# Tuning a minibinder against a J domain

The target was a J domain-containing protein, possibly just one domain of it: MGKDYYRILGLAKGASDEEIKKAYRKQALRFHPDKNKSAGAEDKFKEIAEAYDVLSDAKKKDIYDRCGEDGKSCHCPAIDKGIDR

The starting design was a 92-residue minibinder: MSESRRRRRRFTRRMVERMLRFAIEEYRTSNNPRRAQDSLDIFYAGMRLYARRHGNPGEFAIRLLRENGIDLSDPRIQRFLRRIREKSRRAQ

The site had a hydrophobic centre, formed by the target's Tyr24, Ala28, Leu29, Phe45, Ala49 and Tyr52, beside a loop carrying His32, Pro33 and Asp34. Charged target residues surrounded it, including the basic Lys21 and Arg25 and the acidic Glu50, Asp53 and Asp57. The binder covered this surface with its first two helices and an arginine-rich N-terminal loop.

None of these binders was made or assayed, so all structures and outcomes are predictions. A script chose the mutations, all in the binder, and each mutant was compared with the parent sequence, meaning the best design up to that point.

## 1. R14I, F22K, E25G and R48Y

In the binder's first helix, Arg14 touched target Asp53, Phe22 lay against target Lys21, Tyr24, Arg25 and Tyr52, and Glu25 formed a salt bridge with target Lys21. In its second helix, Arg48 paired with target Asp34. With all four replaced, predicted affinity fell.

Binder Ile14 and Gly25 made no lasting contact, Lys22 hydrogen-bonded to target Ser56, and Tyr48 rested on target Pro33. The whole binder shifted, pulling its Phe11 away from target Phe45, Lys46 and Ala49. The lost salt bridges may have helped hold it in register.

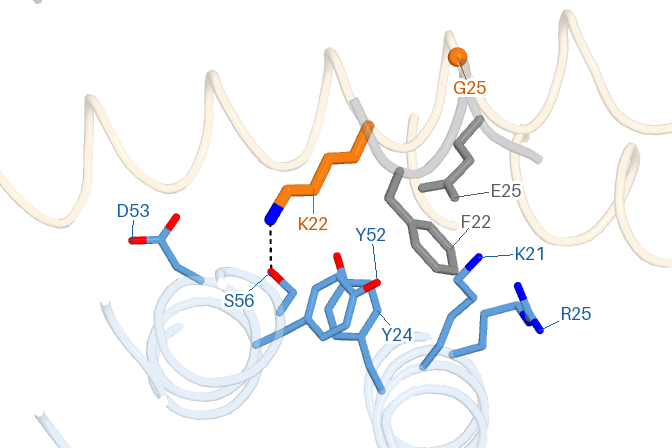
F22K and E25G near target Lys21, Tyr24, Tyr52 and Ser56, with old side chains in gray, new ones in orange and target residues in blue. Each close-up shows one of several predicted models, with close polar atoms joined by dashes; the description keeps to bonds found in a majority of the models.

## 2. R35D and R53S

Binder Arg35, in the second helix, sat against the like-charged target Arg25, while binder Arg53, in a loop, had no stable partner. Predicted affinity hardly moved, and the parent sequence was kept.

The new Asp35 formed a salt bridge with target Arg25. Turning repulsion into attraction apparently earned little here, perhaps because water screens charges at the rim of an interface.

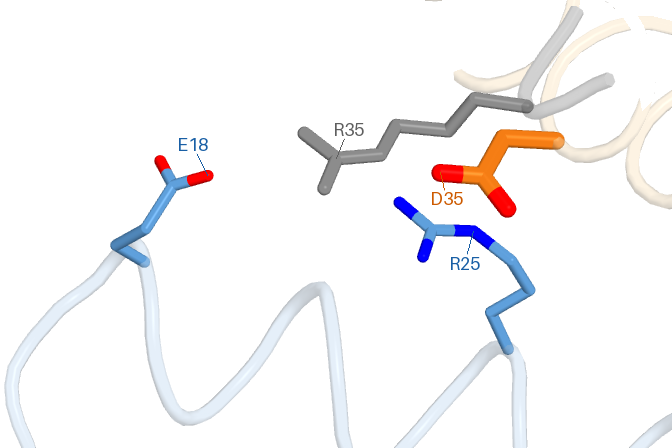
R35D with target Glu18 and Arg25.

## 3. M19V and D38S

Met19, in the binder's first helix, reached target Phe45 and Ala49, and Asp38, in its second, leaned on target Arg25 and Leu29. This mutant was predicted to bind worse.

Binder Val19 only grazed the hydrophobic centre, and binder Met15 lost touch with target Ala49. Valine was probably too short to fill the space, and new hydrogen bonds from binder Ser38 and Ser39 to target Arg25 did not appear to compensate.

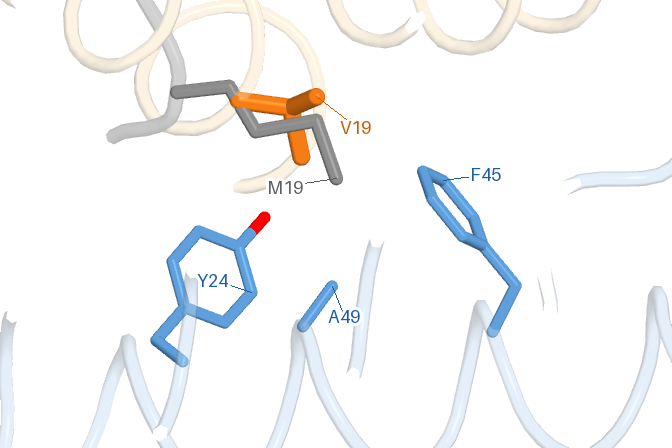
M19V with target Tyr24, Phe45 and Ala49.

## 4. F11M and R79E

Phe11, in the binder's N-terminal loop, lay on target Phe45, Lys46 and Ala49, whereas Arg79, in its fourth helix, was outside the interface. Predicted affinity rose, and the mutant became the parent sequence.

Binder Met11 kept the same partners, and Glu79 found none. Flexible methionine may fit this patch better than a rigid ring, but the contacts do not reveal which mutation mattered.

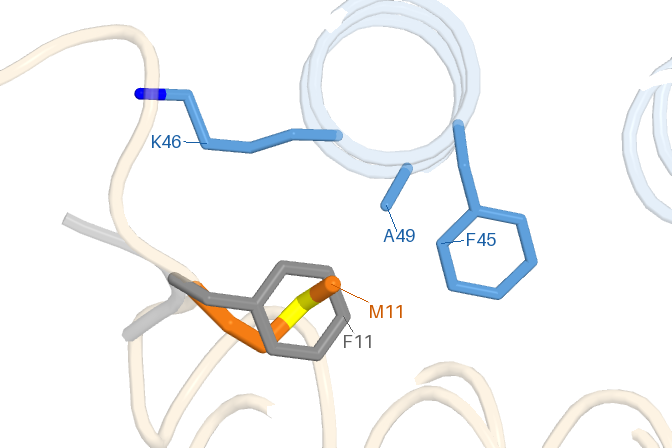
F11M with target Phe45, Lys46 and Ala49.

## 5. S2P and R7G

Neither Ser2 nor Arg7, both in the binder's N-terminal loop, consistently touched the target in this parent sequence. The mutations were predicted to be tolerated, without a gain, and were not carried forward.

Binder Pro2 and Gly7 were equally unengaged, which probably explains the indifference.

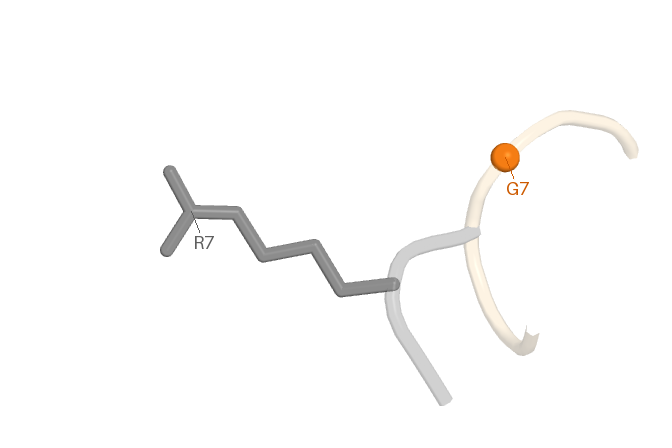
R7G, with the old binder laid onto the new pose and no target residue near enough to draw.

## 6. R7K, M11D, A45I and R48Y

Binder Arg7 was free, Met11 covered target Phe45, Lys46 and Ala49, Ala45 nestled against target His32, Pro33 and Phe45, and Arg48 paired with target Asp34. The modelled interface deteriorated sharply.

The binder could no longer be placed reliably, leaving no contacts to interpret. Aspartate on a hydrophobic patch is costly to strip of water, and isoleucine may not fit where alanine did. Either could have contributed, as could removing the charge at position 48.

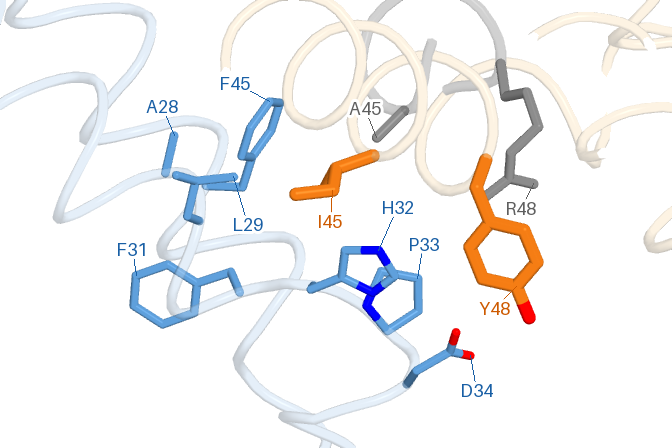
A45I and R48Y with target His32, Pro33, Asp34 and Phe45.

## 7. R8G, M11F, R14S and F22A

Binder Arg8 had no regular partner, and Met11 lay on the patch around target Phe45. Binder Arg14 touched target Asp53 and the like-charged Lys60, while binder Phe22 spanned target Lys21, Tyr24, Arg25 and Tyr52. Predicted affinity stayed about level, so the parent sequence stood.

Binder Phe11 took over the methionine's contacts, and Ser14 hydrogen-bonded to target Asp53 and Lys60. Binder Ala22 only brushed the target's tyrosines, but binder Ile42 gained contact with target Tyr24. The large ring at position 22 seemed dispensable, although gains and losses may have cancelled.

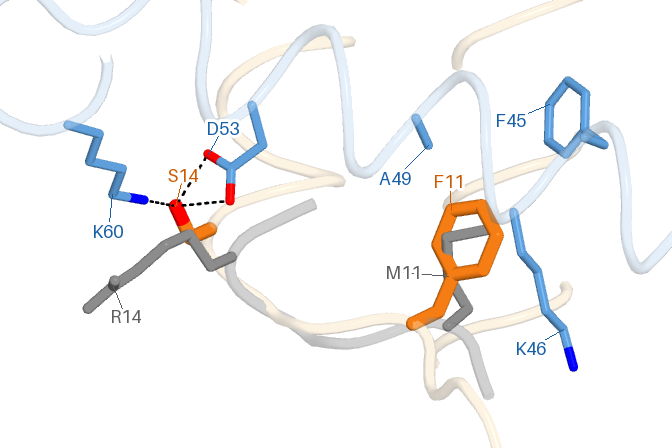
M11F and R14S with target Phe45, Lys46, Ala49, Asp53 and Lys60.

## 8. E25S, D41L, I42Y and R48N

The binder's Glu25, Asp41 and Arg48 formed salt bridges with target Lys21, Lys35 and Asp34, respectively. Its Ile42 sat among target Arg25, Ala28, Leu29 and Phe45. Together, the mutations were predicted to be damaging.

Those salt bridges vanished, though binder Leu41 kept a backbone hydrogen bond to target His32. Binder Tyr42 reached target Tyr24 and the backbone of Arg25 but left Phe45, and binder Arg9 lost its backbone hydrogen bond to target Lys46. Lost charge pairing and a poorer central fit are both plausible causes.

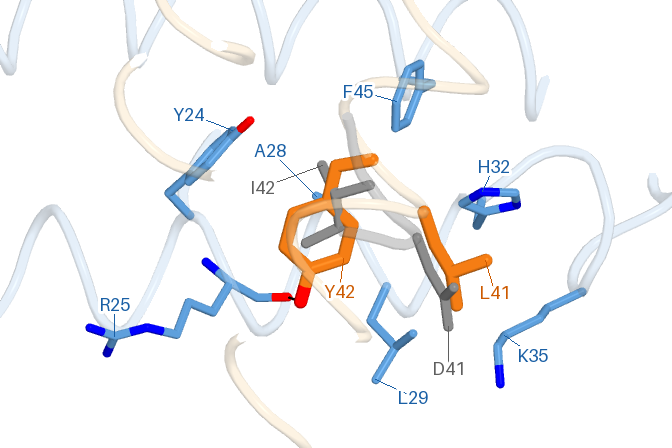
I42Y and D41L with target Tyr24, Arg25, His32, Lys35 and Phe45.

## 9. R9S, R14S, F22A and P57M

Arg9, in the binder's loop, lay against target Lys46 and made a backbone hydrogen bond to it. Binder Arg14 still touched target Asp53 and Lys60, Phe22 covered target Tyr24, Tyr52 and their neighbours, and Pro57, in the binder's third helix, was unengaged. The modelled interface improved, and all four mutations entered the parent sequence.

Binder Ser9 hydrogen-bonded to target Lys3 and Glu50 while resting on Lys46 and Glu47. The binder's Ser14 and Ala22 behaved as in mutant 7, and its Met57 found no partner. R9S is thus an appealing explanation, but this mutant also retained Met11, so the credit cannot be assigned.

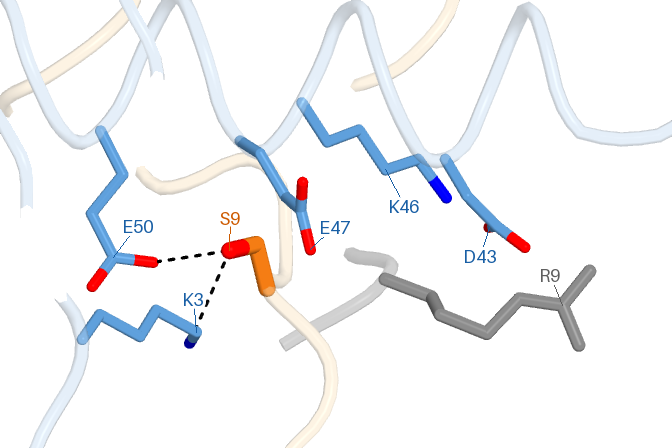
R9S with target Lys3, Lys46, Glu47 and Glu50.

## 10. R8K and M15A

Binder Arg8 skimmed target Lys3, and Met15, in the first helix, lay across target Ala49, Glu50 and Asp53. The mutant was predicted to bind about as well as the parent sequence and was not adopted.

Binder Lys8 remained peripheral, while Ala15 still touched target Ala49 and Asp53. The helix probably ran close enough for a methyl group to suffice.

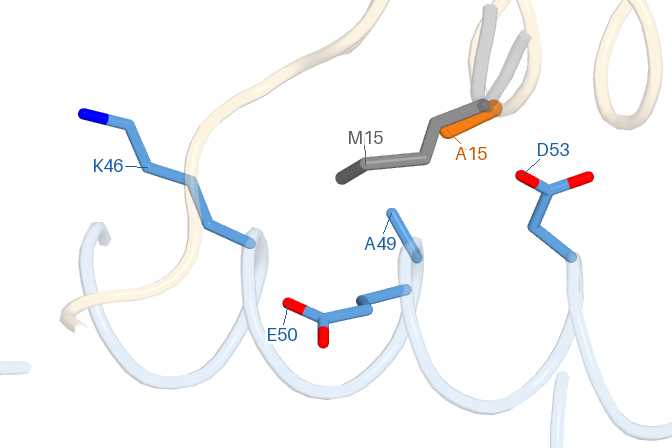
M15A with target Ala49, Glu50 and Asp53.

## 11. M11D, S14K, R35Y and D38Y

Binder Met11 covered the patch around target Phe45, and Ser14 bonded to target Asp53 and Lys60. The binder's Arg35 and Asp38 touched target Arg25 and Leu29, respectively. Predicted affinity fell steeply.

No trustworthy binding arrangement emerged. M11D was shared with mutant 6, strengthening the suspicion that this patch rejects a negative charge, although lysine near target Lys60 or the bulky tyrosines could also have hurt.

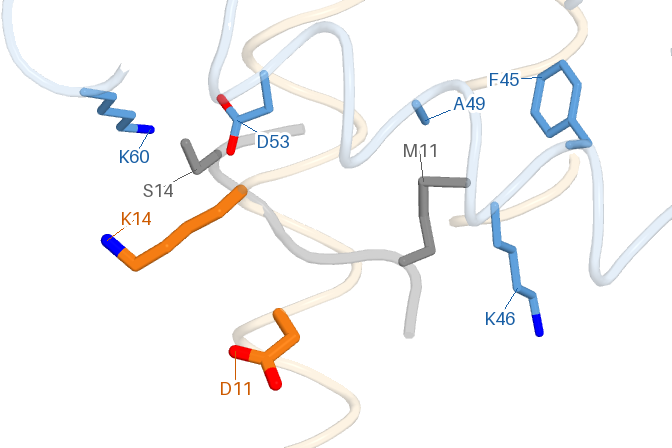
M11D and S14K laid onto the earlier design's pose, with target Phe45, Ala49, Asp53 and Lys60.

## 12. M15F and R18E

Binder Met15 contacted target Ala49, Glu50 and Asp53. A helical turn away, Arg18 lay on target Tyr52, hydrogen-bonded to Ser56 and formed salt bridges with Asp53 and Asp57. The modelled interface deteriorated.

Binder Phe15 kept the methionine's partners, but Glu18 lost the salt bridges and placed a negative charge beside target Asp53. The charge reversal was the likelier cause.

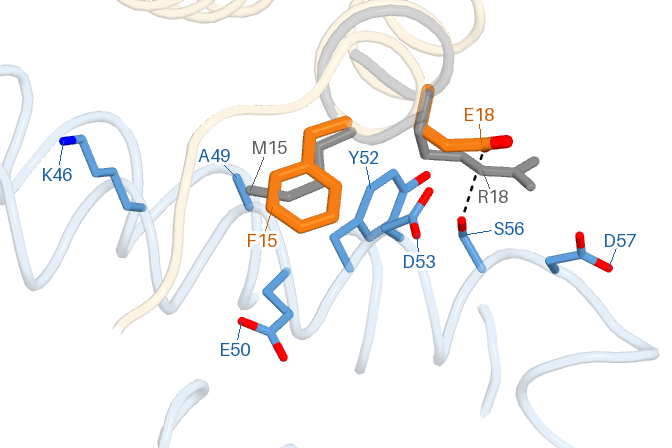
R18E and M15F with target Ala49, Tyr52, Asp53, Ser56 and Asp57.

## 13. R7D, A22K, D41S and R48Q

By now, binder Arg7 paired with target Glu50 and Glu69, and Ala22 sat lightly by target Tyr24 and Tyr52. The binder's Asp41 and Arg48 bridged to target Lys35 and Asp34. This combination was predicted to bind far worse.

All these salt bridges disappeared, and binder Lys22 landed near the positive target Lys21 and Arg25. Binder Ser41 added a hydrogen bond to target His32, but binder Ser14, Arg18 and Met19 lost contacts. A broad loss of charge complementarity probably outweighed that addition.

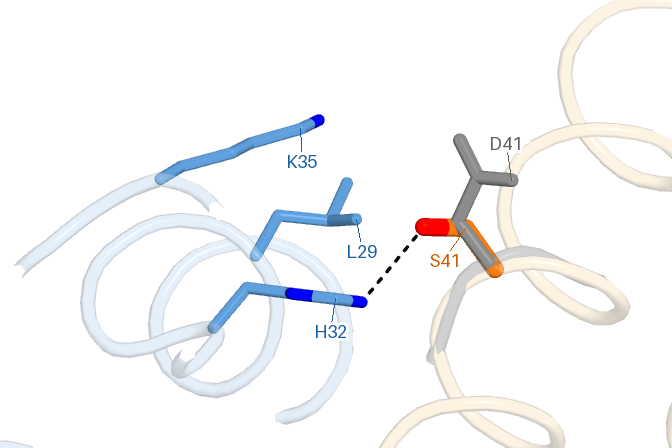
D41S with target Leu29, His32 and Lys35.

## 14. T29R and E67R

Thr29, in the binder's first helix, and Glu67, in its third, had no persistent contact with the target. The pair of mutations was predicted to be advantageous and joined the parent sequence.

Binder Arg29 sat near target Lys21, a nominally repulsive pairing, and Arg67 stayed out of the interface. The contacts do not explain the gain.

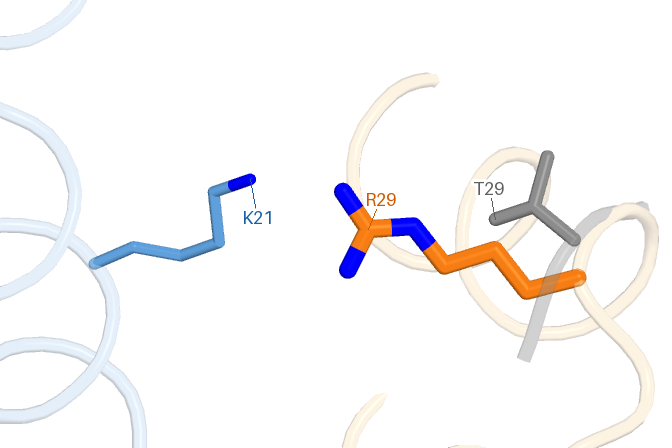
T29R with target Lys21.

## 15. R7Q and R52Y

Binder Arg7 formed salt bridges with target Glu50 and Glu69 and a backbone hydrogen bond to target Lys3. Arg52, in the loop after the binder's second helix, paired with target Glu42. Predicted affinity fell when both were replaced.

Neither new residue held on to the target, suggesting that these acidic edges favored positive partners. Arg7 had been replaceable in mutant 5, but it had no salt bridges to lose then.

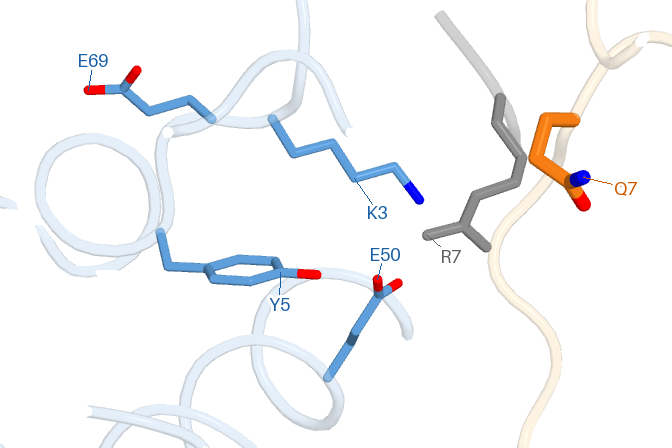
R7Q with target Lys3, Tyr5, Glu50 and Glu69.

## 16. R6S and R35Y

Arg6, in the binder's N-terminal loop, rested on target Lys3, and binder Arg35 lay against target Arg25. The mutations were predicted to be severely damaging.

Binder Ser6 scarcely reached target Lys3, while Tyr35 stayed against target Arg25. These modest changes do not account for so large a loss. R35Y also appeared in mutant 11, which makes it suspect, but it was never tried alone.

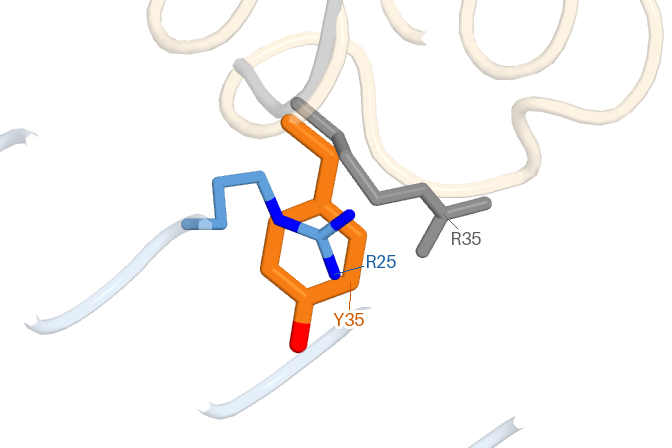
R35Y with target Arg25.

## What the predictions favor

The best design was mutant 14, predicted to bind far better than the start, with a confidently modelled interface. It carried R9S, F11M, R14S, F22A, T29R, P57M, E67R and R79E.

Its sequence was: MSESRRRRSRMTRSMVERMLRAAIEEYRRSNNPRRAQDSLDIFYAGMRLYARRHGNMGEFAIRLLRRNGIDLSDPRIQEFLRRIREKSRRAQ

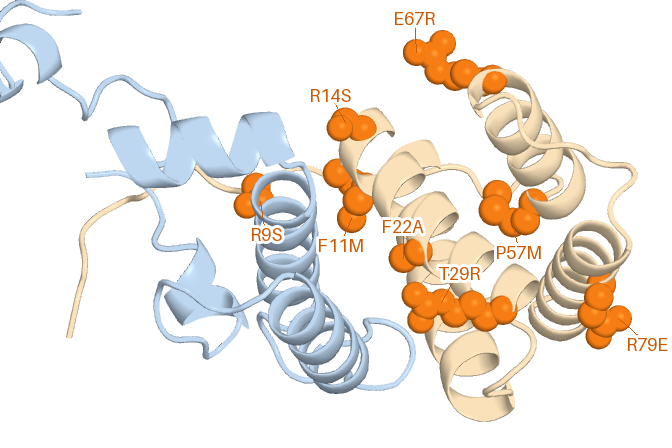
The final complex, with the target in pale blue, the binder in pale orange and side chains that differ from the start as orange spheres.

Because mutations always came in groups, preferences at single positions remain inferences. At the centre, the predictions favored hydrophobic side chains around target Phe45: methionines at binder positions 11 and 19, isoleucine at 42 and a small alanine at 45, alongside the binder's unchanged Leu49.

Around that core, they favored matching charges. Binder Arg18 faced target Asp53 and Asp57, Arg7 faced target Glu50 and Glu69, Arg48 faced target Asp34, and Arg52 faced target Glu42. Acidic residues at binder positions 25, 26 and 41 met target Lys21, Arg25 and Lys35. Small, hydrogen-bonding serines suited binder positions 9 and 14, and alanine appeared sufficient at 15 and 22.

The binder changes to avoid, on these predictions, were a negative charge at 11 or 18, lysine at 22, a shorter side chain at 19, tyrosine at 35 or 42, and the removal of several surrounding salt bridges at once.